# Tuning a nanobody against a HicB-like antitoxin

Target, a HicB-like antitoxin domain-containing protein: MLSIYPAIFYKEDDGRYSVLFPDFDVATCGNDLNDAMNMAVECLALQLVGLKRDGDPFPVSSPVDTVDPVAYAEELGAGKPSDYFVNLISVDADEYAKLHFNKSVRKNLTIPVWLNEKALAQGINFSQVLQEALLERLGG

Starting nanobody (VHH): QLQLVESGGGLVQAGGSMRLSCAASRNVINLVVGWHRQAPGKQRELVAKIAGFLTYYADSVKGRFTISRDNTKNTVYLQMNSLKVEDTAVYYCAAGGFRSTSDYWGQGTQVTVSS

The predicted pose of the binder on its target:
Amino acid sequence: MLSIYPAIFYKEDDGRYSVLFPDFDVATCGNDLNDAMNMAVECLALQLVGLKRDGDPFPVSSPVDTVDPVAYAEELGAGKPSDYFVNLISVDADEYAKLHFNKSVRKNLTIPVWLNEKALAQGINFSQVLQEALLERLGG
Amino acid sequence: QLQLVESGGGLVQAGGSMRLSCAASRNVINLVVGWHRQAPGKQRELVAKIAGFLTYYADSVKGRFTISRDNTKNTVYLQMNSLKVEDTAVYYCAAGGFRSTSDYWGQGTQVTVSS
Repeated sequence: MLSIYPAIFYKEDDGRYSVLFPDFDVATCGNDLNDAMNMAVECLALQLVGLKRDGDPFPVSSPVDTVDPVAYAEELGAGKPSDYFVNLISVDADEYAKLHFNKSVRKNLTIPVWLNEKALAQGINFSQVLQEALLERLGG
Repeated sequence: QLQLVESGGGLVQAGGSMRLSCAASRNVINLVVGWHRQAPGKQRELVAKIAGFLTYYADSVKGRFTISRDNTKNTVYLQMNSLKVEDTAVYYCAAGGFRSTSDYWGQGTQVTVSS
């Protein structure tokens, strides 16, 4: 089922963007508009997947016309923004997780022989350890 | 989990400059990262925070301090200029949300400003 939340995009003087979600107490950013949009979708998906895994309710989505980017930035103490817009971000968190978190791809990797031998001796699941380490690195 | 390590503190004369660094053990792009300080006998106070590229500064440091981030190095900086004796404190890096209390804290680094 599609989830929809407003996100505020603030454009920096150098063409980078800050993206804030009023309903989730989170922010992300991107190097250009396309990157910022991709980061916004990923950020929303991660928030929703995390809430679902924890058994927490999804927050009520703020109506787009109630989101005031100037007031929001001033409330946070960031001063008056000059270049911004509000966009609705939509994601099916379950489908996003299947495509990006649960779907498997094959990777060919090289690790030191001593590390490989120790891991095999302990019965380590390489794929599971790699997945856990990547999720931790990505803030998931 | 997430580890935050501050560096760059030390002794500086009033009017001088100093840059603090906060190195994160993993990507913190989706977290709000901030600097707090605690002077002797005072409560800890928020000095600056960065959410994406949006920045907040306490009134006492506006115009003198600049927070910035380098996401390729998982590092957040606090550039402190025109330092005053009143800026003497232990400075802590912290990460979390922008409205909630921070969940992750570093060990702190001492900044001492002498007249």

The site centred on target strand residues R16 to L20 and D25 to C29, flanked by helices carrying C43 and Y72 to L76. The nanobody's CDR1 began near target T28 and C43, CDR2 around S18, and CDR3 around D25. Numbering runs sequentially along each chain, not by an antibody scheme. All structures and outcomes here were computed, not measured in experiments.

## Step 1

The first substitution was G to R at position 97 in CDR3, where glycine had only grazed target D25. The variant ranked higher and became the current lead. Arginine lay against target D25 and V26, while binder N30 and F98 gained backbone-to-backbone hydrogen bonds with target A27 and D25. The larger residue probably helped seat both loops along that strand.

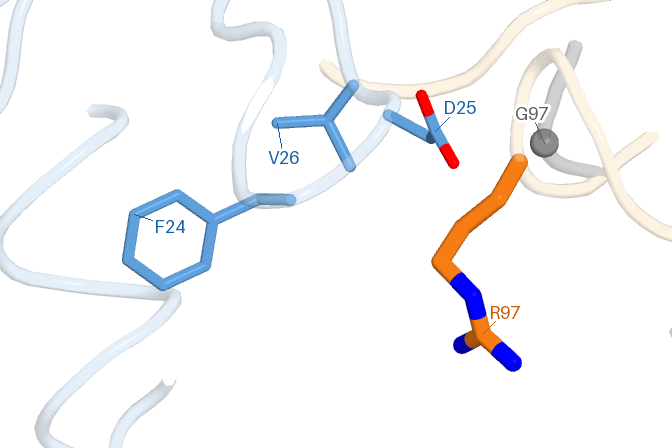
G to R at position 97 near target F24, D25 and V26, with the old residue gray, the new one orange and the target blue. Each close-up shows one of several predicted models, with close polar atoms joined by dashes; the text goes by what most predictions agree on, which may be fewer bonds.

## Step 2

R to Y at position 26 (CDR1) came with F to E at position 53 (CDR2). The arginine had brushed target L138 and G139; the phenylalanine had rested on target E12, R16 and C29. The pair ranked far lower and was dropped. No reliable binding pose emerged, so contacts cannot explain the result, though glutamate near acidic target E12 is one suspect.

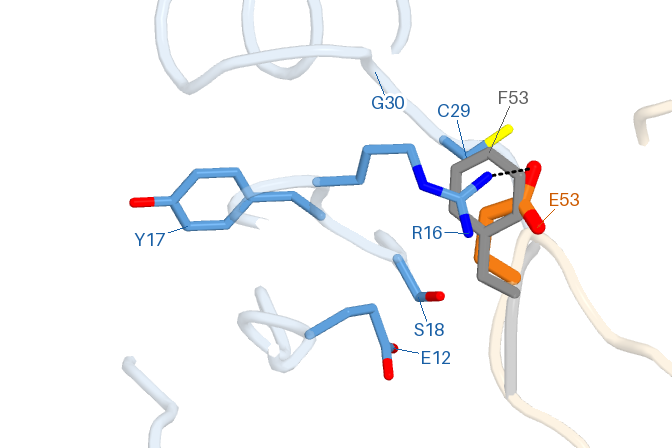
F to E at position 53, with target E12, R16 and C29.

## Step 3

Next came A to V at position 51 (CDR2) and F to P at position 98 (CDR3). Both old residues had touched target L76, the phenylalanine also reaching D25, Y72 and E75. Predicted to be helpful, both substitutions were kept. Proline sat against target D25 and V26, valine made only light contacts, and binder K49 gained a hydrogen bond to the target L76 backbone. Proline may have stiffened CDR3 enough to offset its lost backbone bond, but neither change was tested alone.

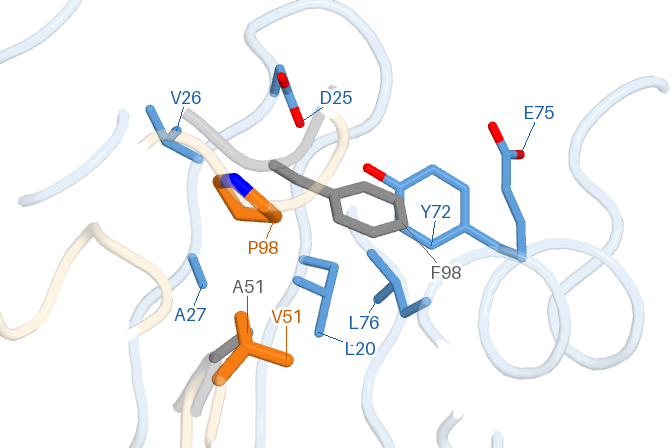
F to P at position 98 and A to V at position 51, with target L20, D25, V26 and L76.

## Step 4

This step combined G to A at position 52, Y to A at position 56 and T to P at position 101. In CDR2, glycine had skimmed target S18 and A27 to C29, and tyrosine had touched target G77; the CDR3 threonine had no lasting contact. The ranking hardly moved, and the current lead stayed. Binder A52 met target S18 and binder A56 still reached target G77, suggesting the ring was dispensable. Hydrogen bonds to target S18 and D25 were lost.

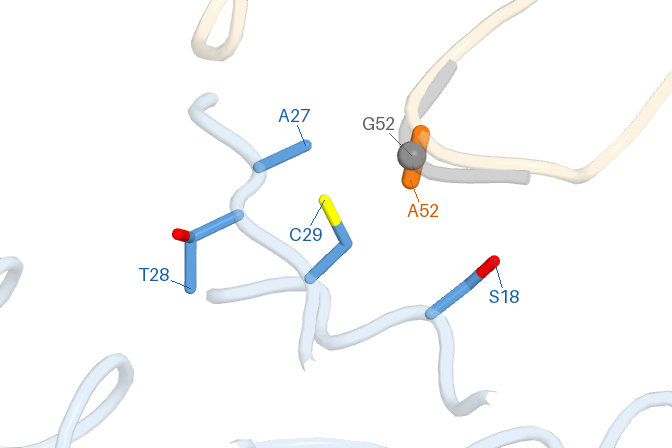
G to A at position 52, with target S18 and A27 to C29.

## Step 5

F to Q at position 53 was paired with R to T at position 99 (CDR3). Phenylalanine had covered target E12, R16 and C29, and arginine had formed a salt bridge with target E75. This was predicted to be very harmful and was discarded. Both newcomers added hydrogen bonds, but position 53 let go of target C29 and the salt bridge vanished. Either loss could have mattered.

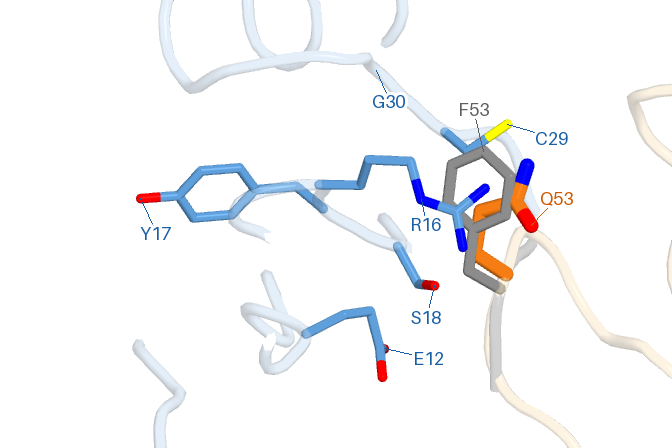
F to Q at position 53, with target E12, R16 and C29.

## Step 6

The substitutions were K to M at position 49 (CDR2), R to I at position 97 and P to V at position 98. Lysine and arginine had hydrogen-bonded to the target backbone at L76 and F24, respectively, while proline touched target D25 and V26. The trio ranked far below the current lead and was rejected. Its pose was uncertain, but neither methionine nor isoleucine can donate those side-chain bonds, a plausible cost.

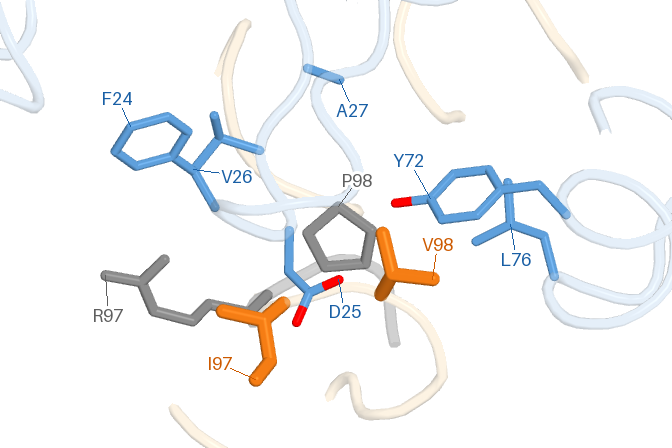
P to V at position 98 and R to I at position 97, with target F24 to A27.

## Step 7

N to H at position 30 (CDR1) accompanied Y to S at position 56 and S to Q at position 100 (CDR3). Asparagine had bonded to the target A27 backbone, tyrosine had leaned on target G77, and serine had bonded to target D25. The combination ranked higher and was carried forward. Histidine kept the bonds and reached target C43, the new serine hydrogen-bonded to the target G77 backbone, and glutamine only brushed target D25. The gains apparently outweighed the lost bond.

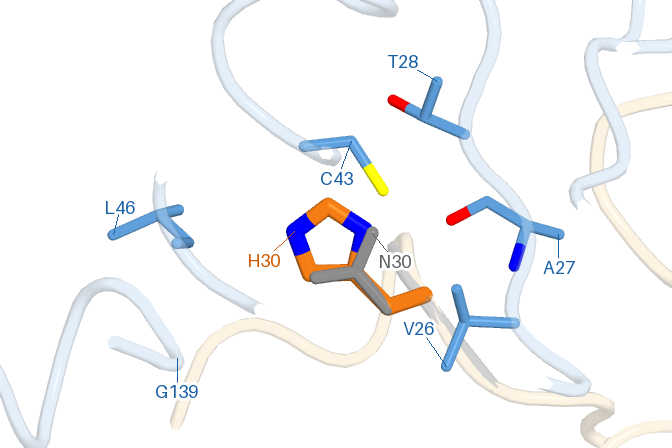
N to H at position 30, with target A27, T28 and C43.

## Step 8

T to N at position 55 changed a CDR2 residue in faint contact with target G77 and A78. It ranked lower and was not kept. Asparagine made the same faint contacts, leaving the result unexplained.

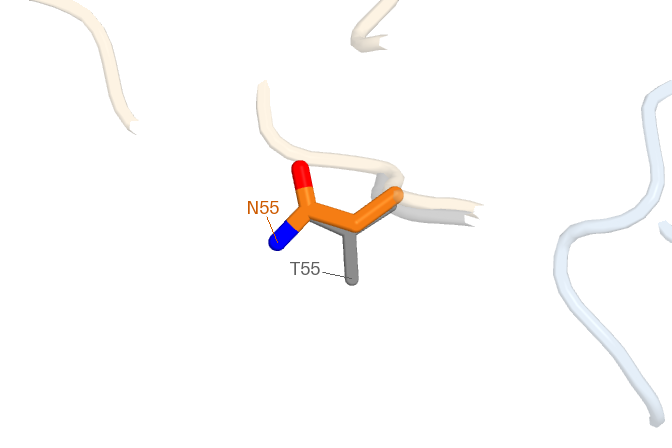
T to N at position 55, with no target residue close enough to draw.

## Step 9

G to A at position 52, lightly touching target S18 and A27 to C29, was now tried alone. It was predicted to be harmless but was not adopted. Alanine pressed against target S18 and binder F53 reached target Y17, while binder L54 lost its backbone bond to target S18. These effects may have cancelled.

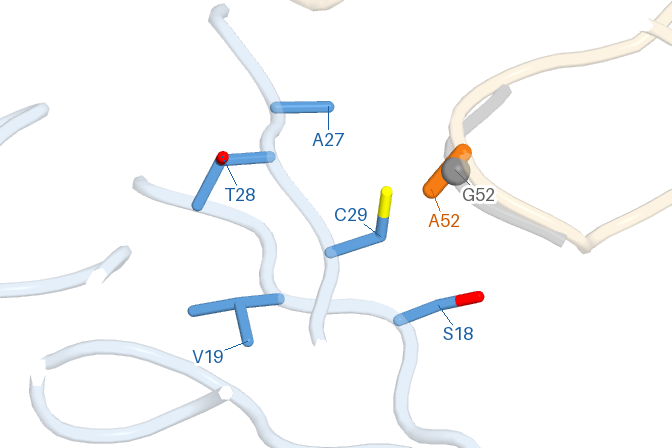
G to A at position 52, with target S18, V19 and A27 to C29.

## Step 10

G to A at position 52, beside target S18, returned with S to A at position 56 and S to P at position 102 (CDR3). Binder S56 had bonded to target G77, whereas binder S102 had no stable partner. The variant ranked about level with the current lead, which remained. The trade at target S18 recurred, and binder A56 touched target G77 without a hydrogen bond, suggesting that bond was not essential.

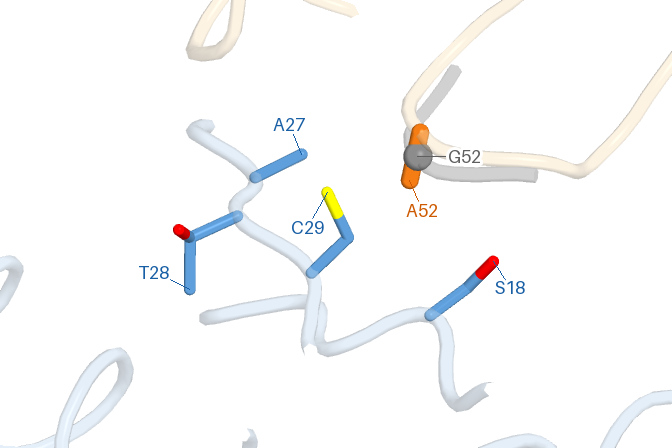
G to A at position 52, beside target S18, A27, T28 and C29.

## Step 11

R to S at position 26 replaced a residue that by now had no persistent target contact. The ranking was essentially unchanged, and arginine stayed. Serine found no partner either, so this position seemed peripheral.

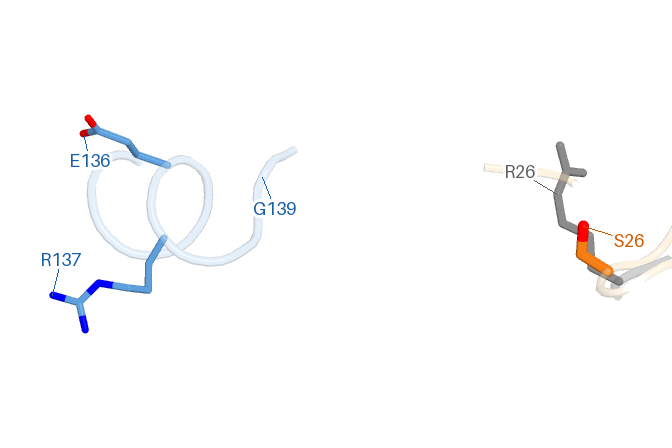
R to S at position 26, with target E136, R137 and G139.

## Step 12

P to L at position 98 altered the residue resting on target D25 and V26. It was predicted to be harmful, so proline remained. Leucine additionally reached target L20, A27, Y72 and L76 and restored the backbone bond to target D25. Those extra contacts do not explain a drop; proline's restriction of loop shape may have mattered more.

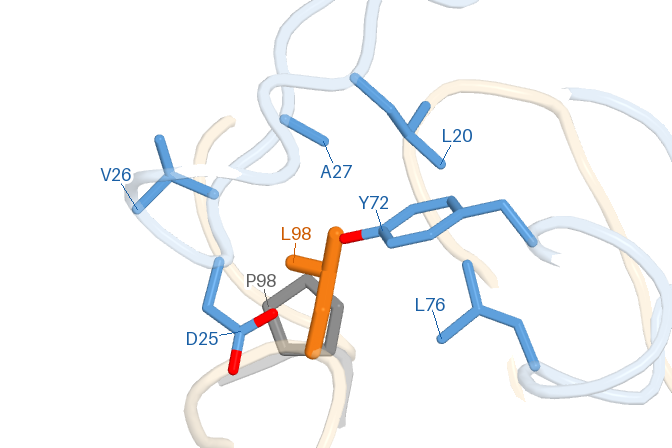
P to L at position 98, with target L20, D25, V26, Y72 and L76.

## Step 13

V to A at position 32 (CDR1) came with F to L at position 53. Valine had no regular target contact, while phenylalanine lay across target E12, R16 and C29. Ranking higher, this design became the current lead. Leucine preserved those contacts and the backbone bond to target S18, alanine stayed off the interface, and binder V51 and L54 settled against target L20. One or both smaller side chains may have let CDR2 sit closer.

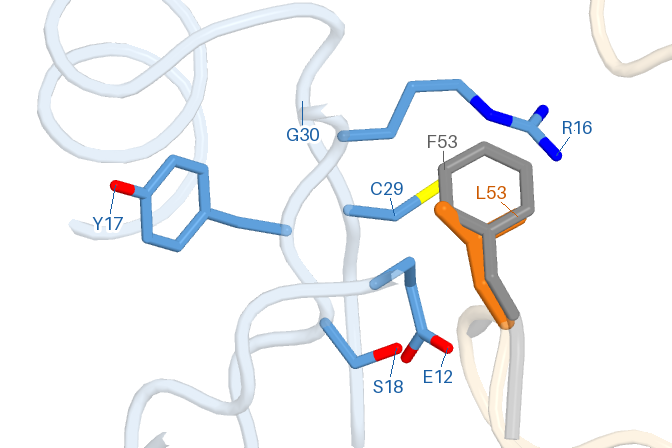
F to L at position 53, with target E12, R16, S18 and C29.

## Step 14

H to D at position 30 was combined with L to M at position 53. Histidine had engaged target A27 and C43, and leucine target E12, R16 and C29. The pair ranked lower and was set aside. Aspartate lost the side-chain bond to target A27 and the C43 contact. Methionine kept leucine's partners, but CDR2 loosened from target L20 and A78, so either substitution could have been responsible.

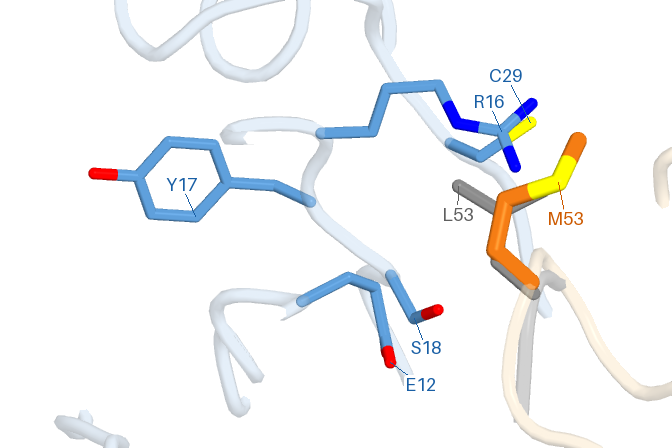
L to M at position 53, with target E12, R16 and C29.

## Step 15

CDR3 received R to L at position 97 and R to H at position 99. The first arginine had bonded to the target F24 backbone; the second had lain along target D25, Y72 and E75. Together they were predicted to be harmless, and the current lead was retained. Leucine merely grazed target D25, and binder H30 swapped its bonds to target A27 for one to T28. Binder H99 hydrogen-bonded to target D25 and E75, perhaps compensating.

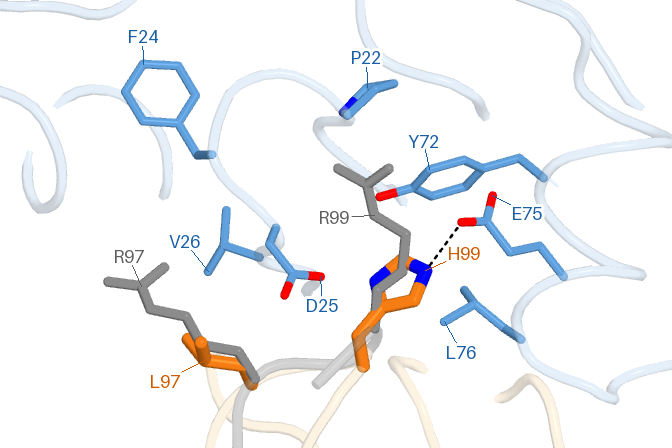
R to H at position 99 and R to L at position 97, with target F24, D25, Y72 and E75.

## Step 16

L to K at position 53 joined P to F at position 98. Leucine had contacted target E12, R16 and C29, and proline target D25 and V26. The design ranked far lower and was dropped. Lysine lost target C29 and put its positive charge near target R16, while phenylalanine reached target L76. Bonds to the target backbone at F24 and A27 were lost elsewhere. Repulsion and an altered CDR3 may both have contributed.

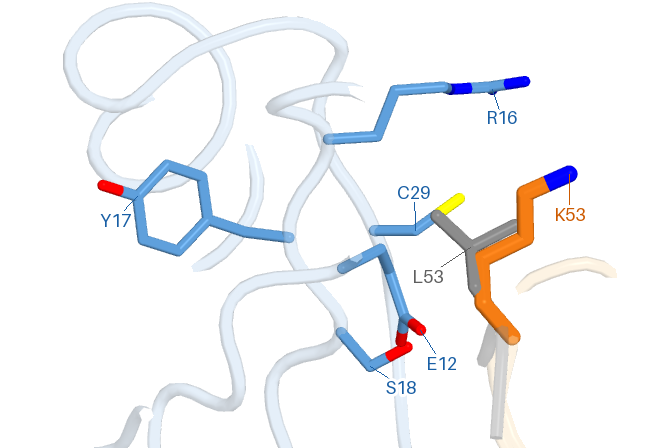
L to K at position 53, with target E12, R16 and C29.

## Step 17

L to S at position 54 replaced a CDR2 side chain nestled among target Y10, L20 and A78. The prediction was that it would be harmful, and leucine stayed. Serine hydrogen-bonded to target E12 and S18 but gave up those nonpolar contacts, which were probably worth more.

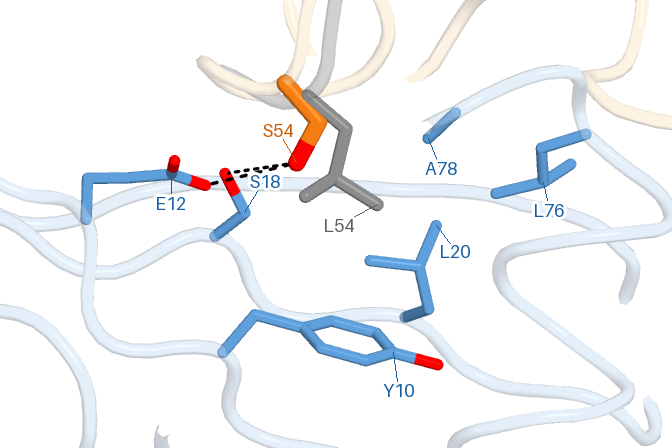
L to S at position 54, with target Y10, E12, S18, L20 and A78.

## The final design and what the target wants

The best design came from step 13 and ranked far higher than the start, with a confidently predicted interface: QLQLVESGGGLVQAGGSMRLSCAASRNVIHLAVGWHRQAPGKQRELVAKIVGLLTSYADSVKGRFTISRDNTKNTVYLQMNSLKVEDTAVYYCAAGRPRQTSDYWGQGTQVTVSS

Its new residues were H30, A32, V51, L53, S56, R97, P98 and Q100.

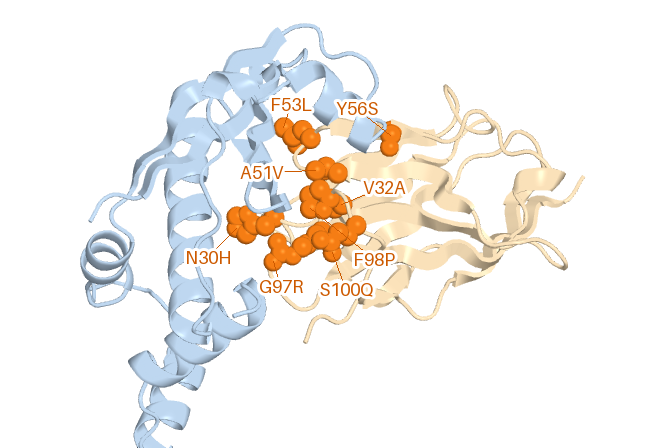
The final complex, with the target pale blue, the binder pale orange and side chains that differ from the start as orange spheres.

The predictions favor hydrophobic side chains in CDR2: leucine at position 54 against target Y10, L20 and A78, and leucine or phenylalanine at 53 across target E12, R16 and C29. They also favor histidine at 30, bonding to target A27 and reaching C43, and proline at 98 against target D25 and V26. Hydrogen-bond donors appear to suit the region around target F24, D25, E75 and L76, served by binder K49, R97 and R99, although leucine at 97 with histidine at 99 was tolerated. Binder positions 26, 52, 56, 101 and 102 showed some freedom.

The predictions argue against serine at 54, asparagine at 55 and leucine at 98, each tested alone. Every design with glutamate, glutamine or lysine at 53 ranked far lower, though each carried a second substitution. Extra contacts or hydrogen bonds did not by themselves make a better design.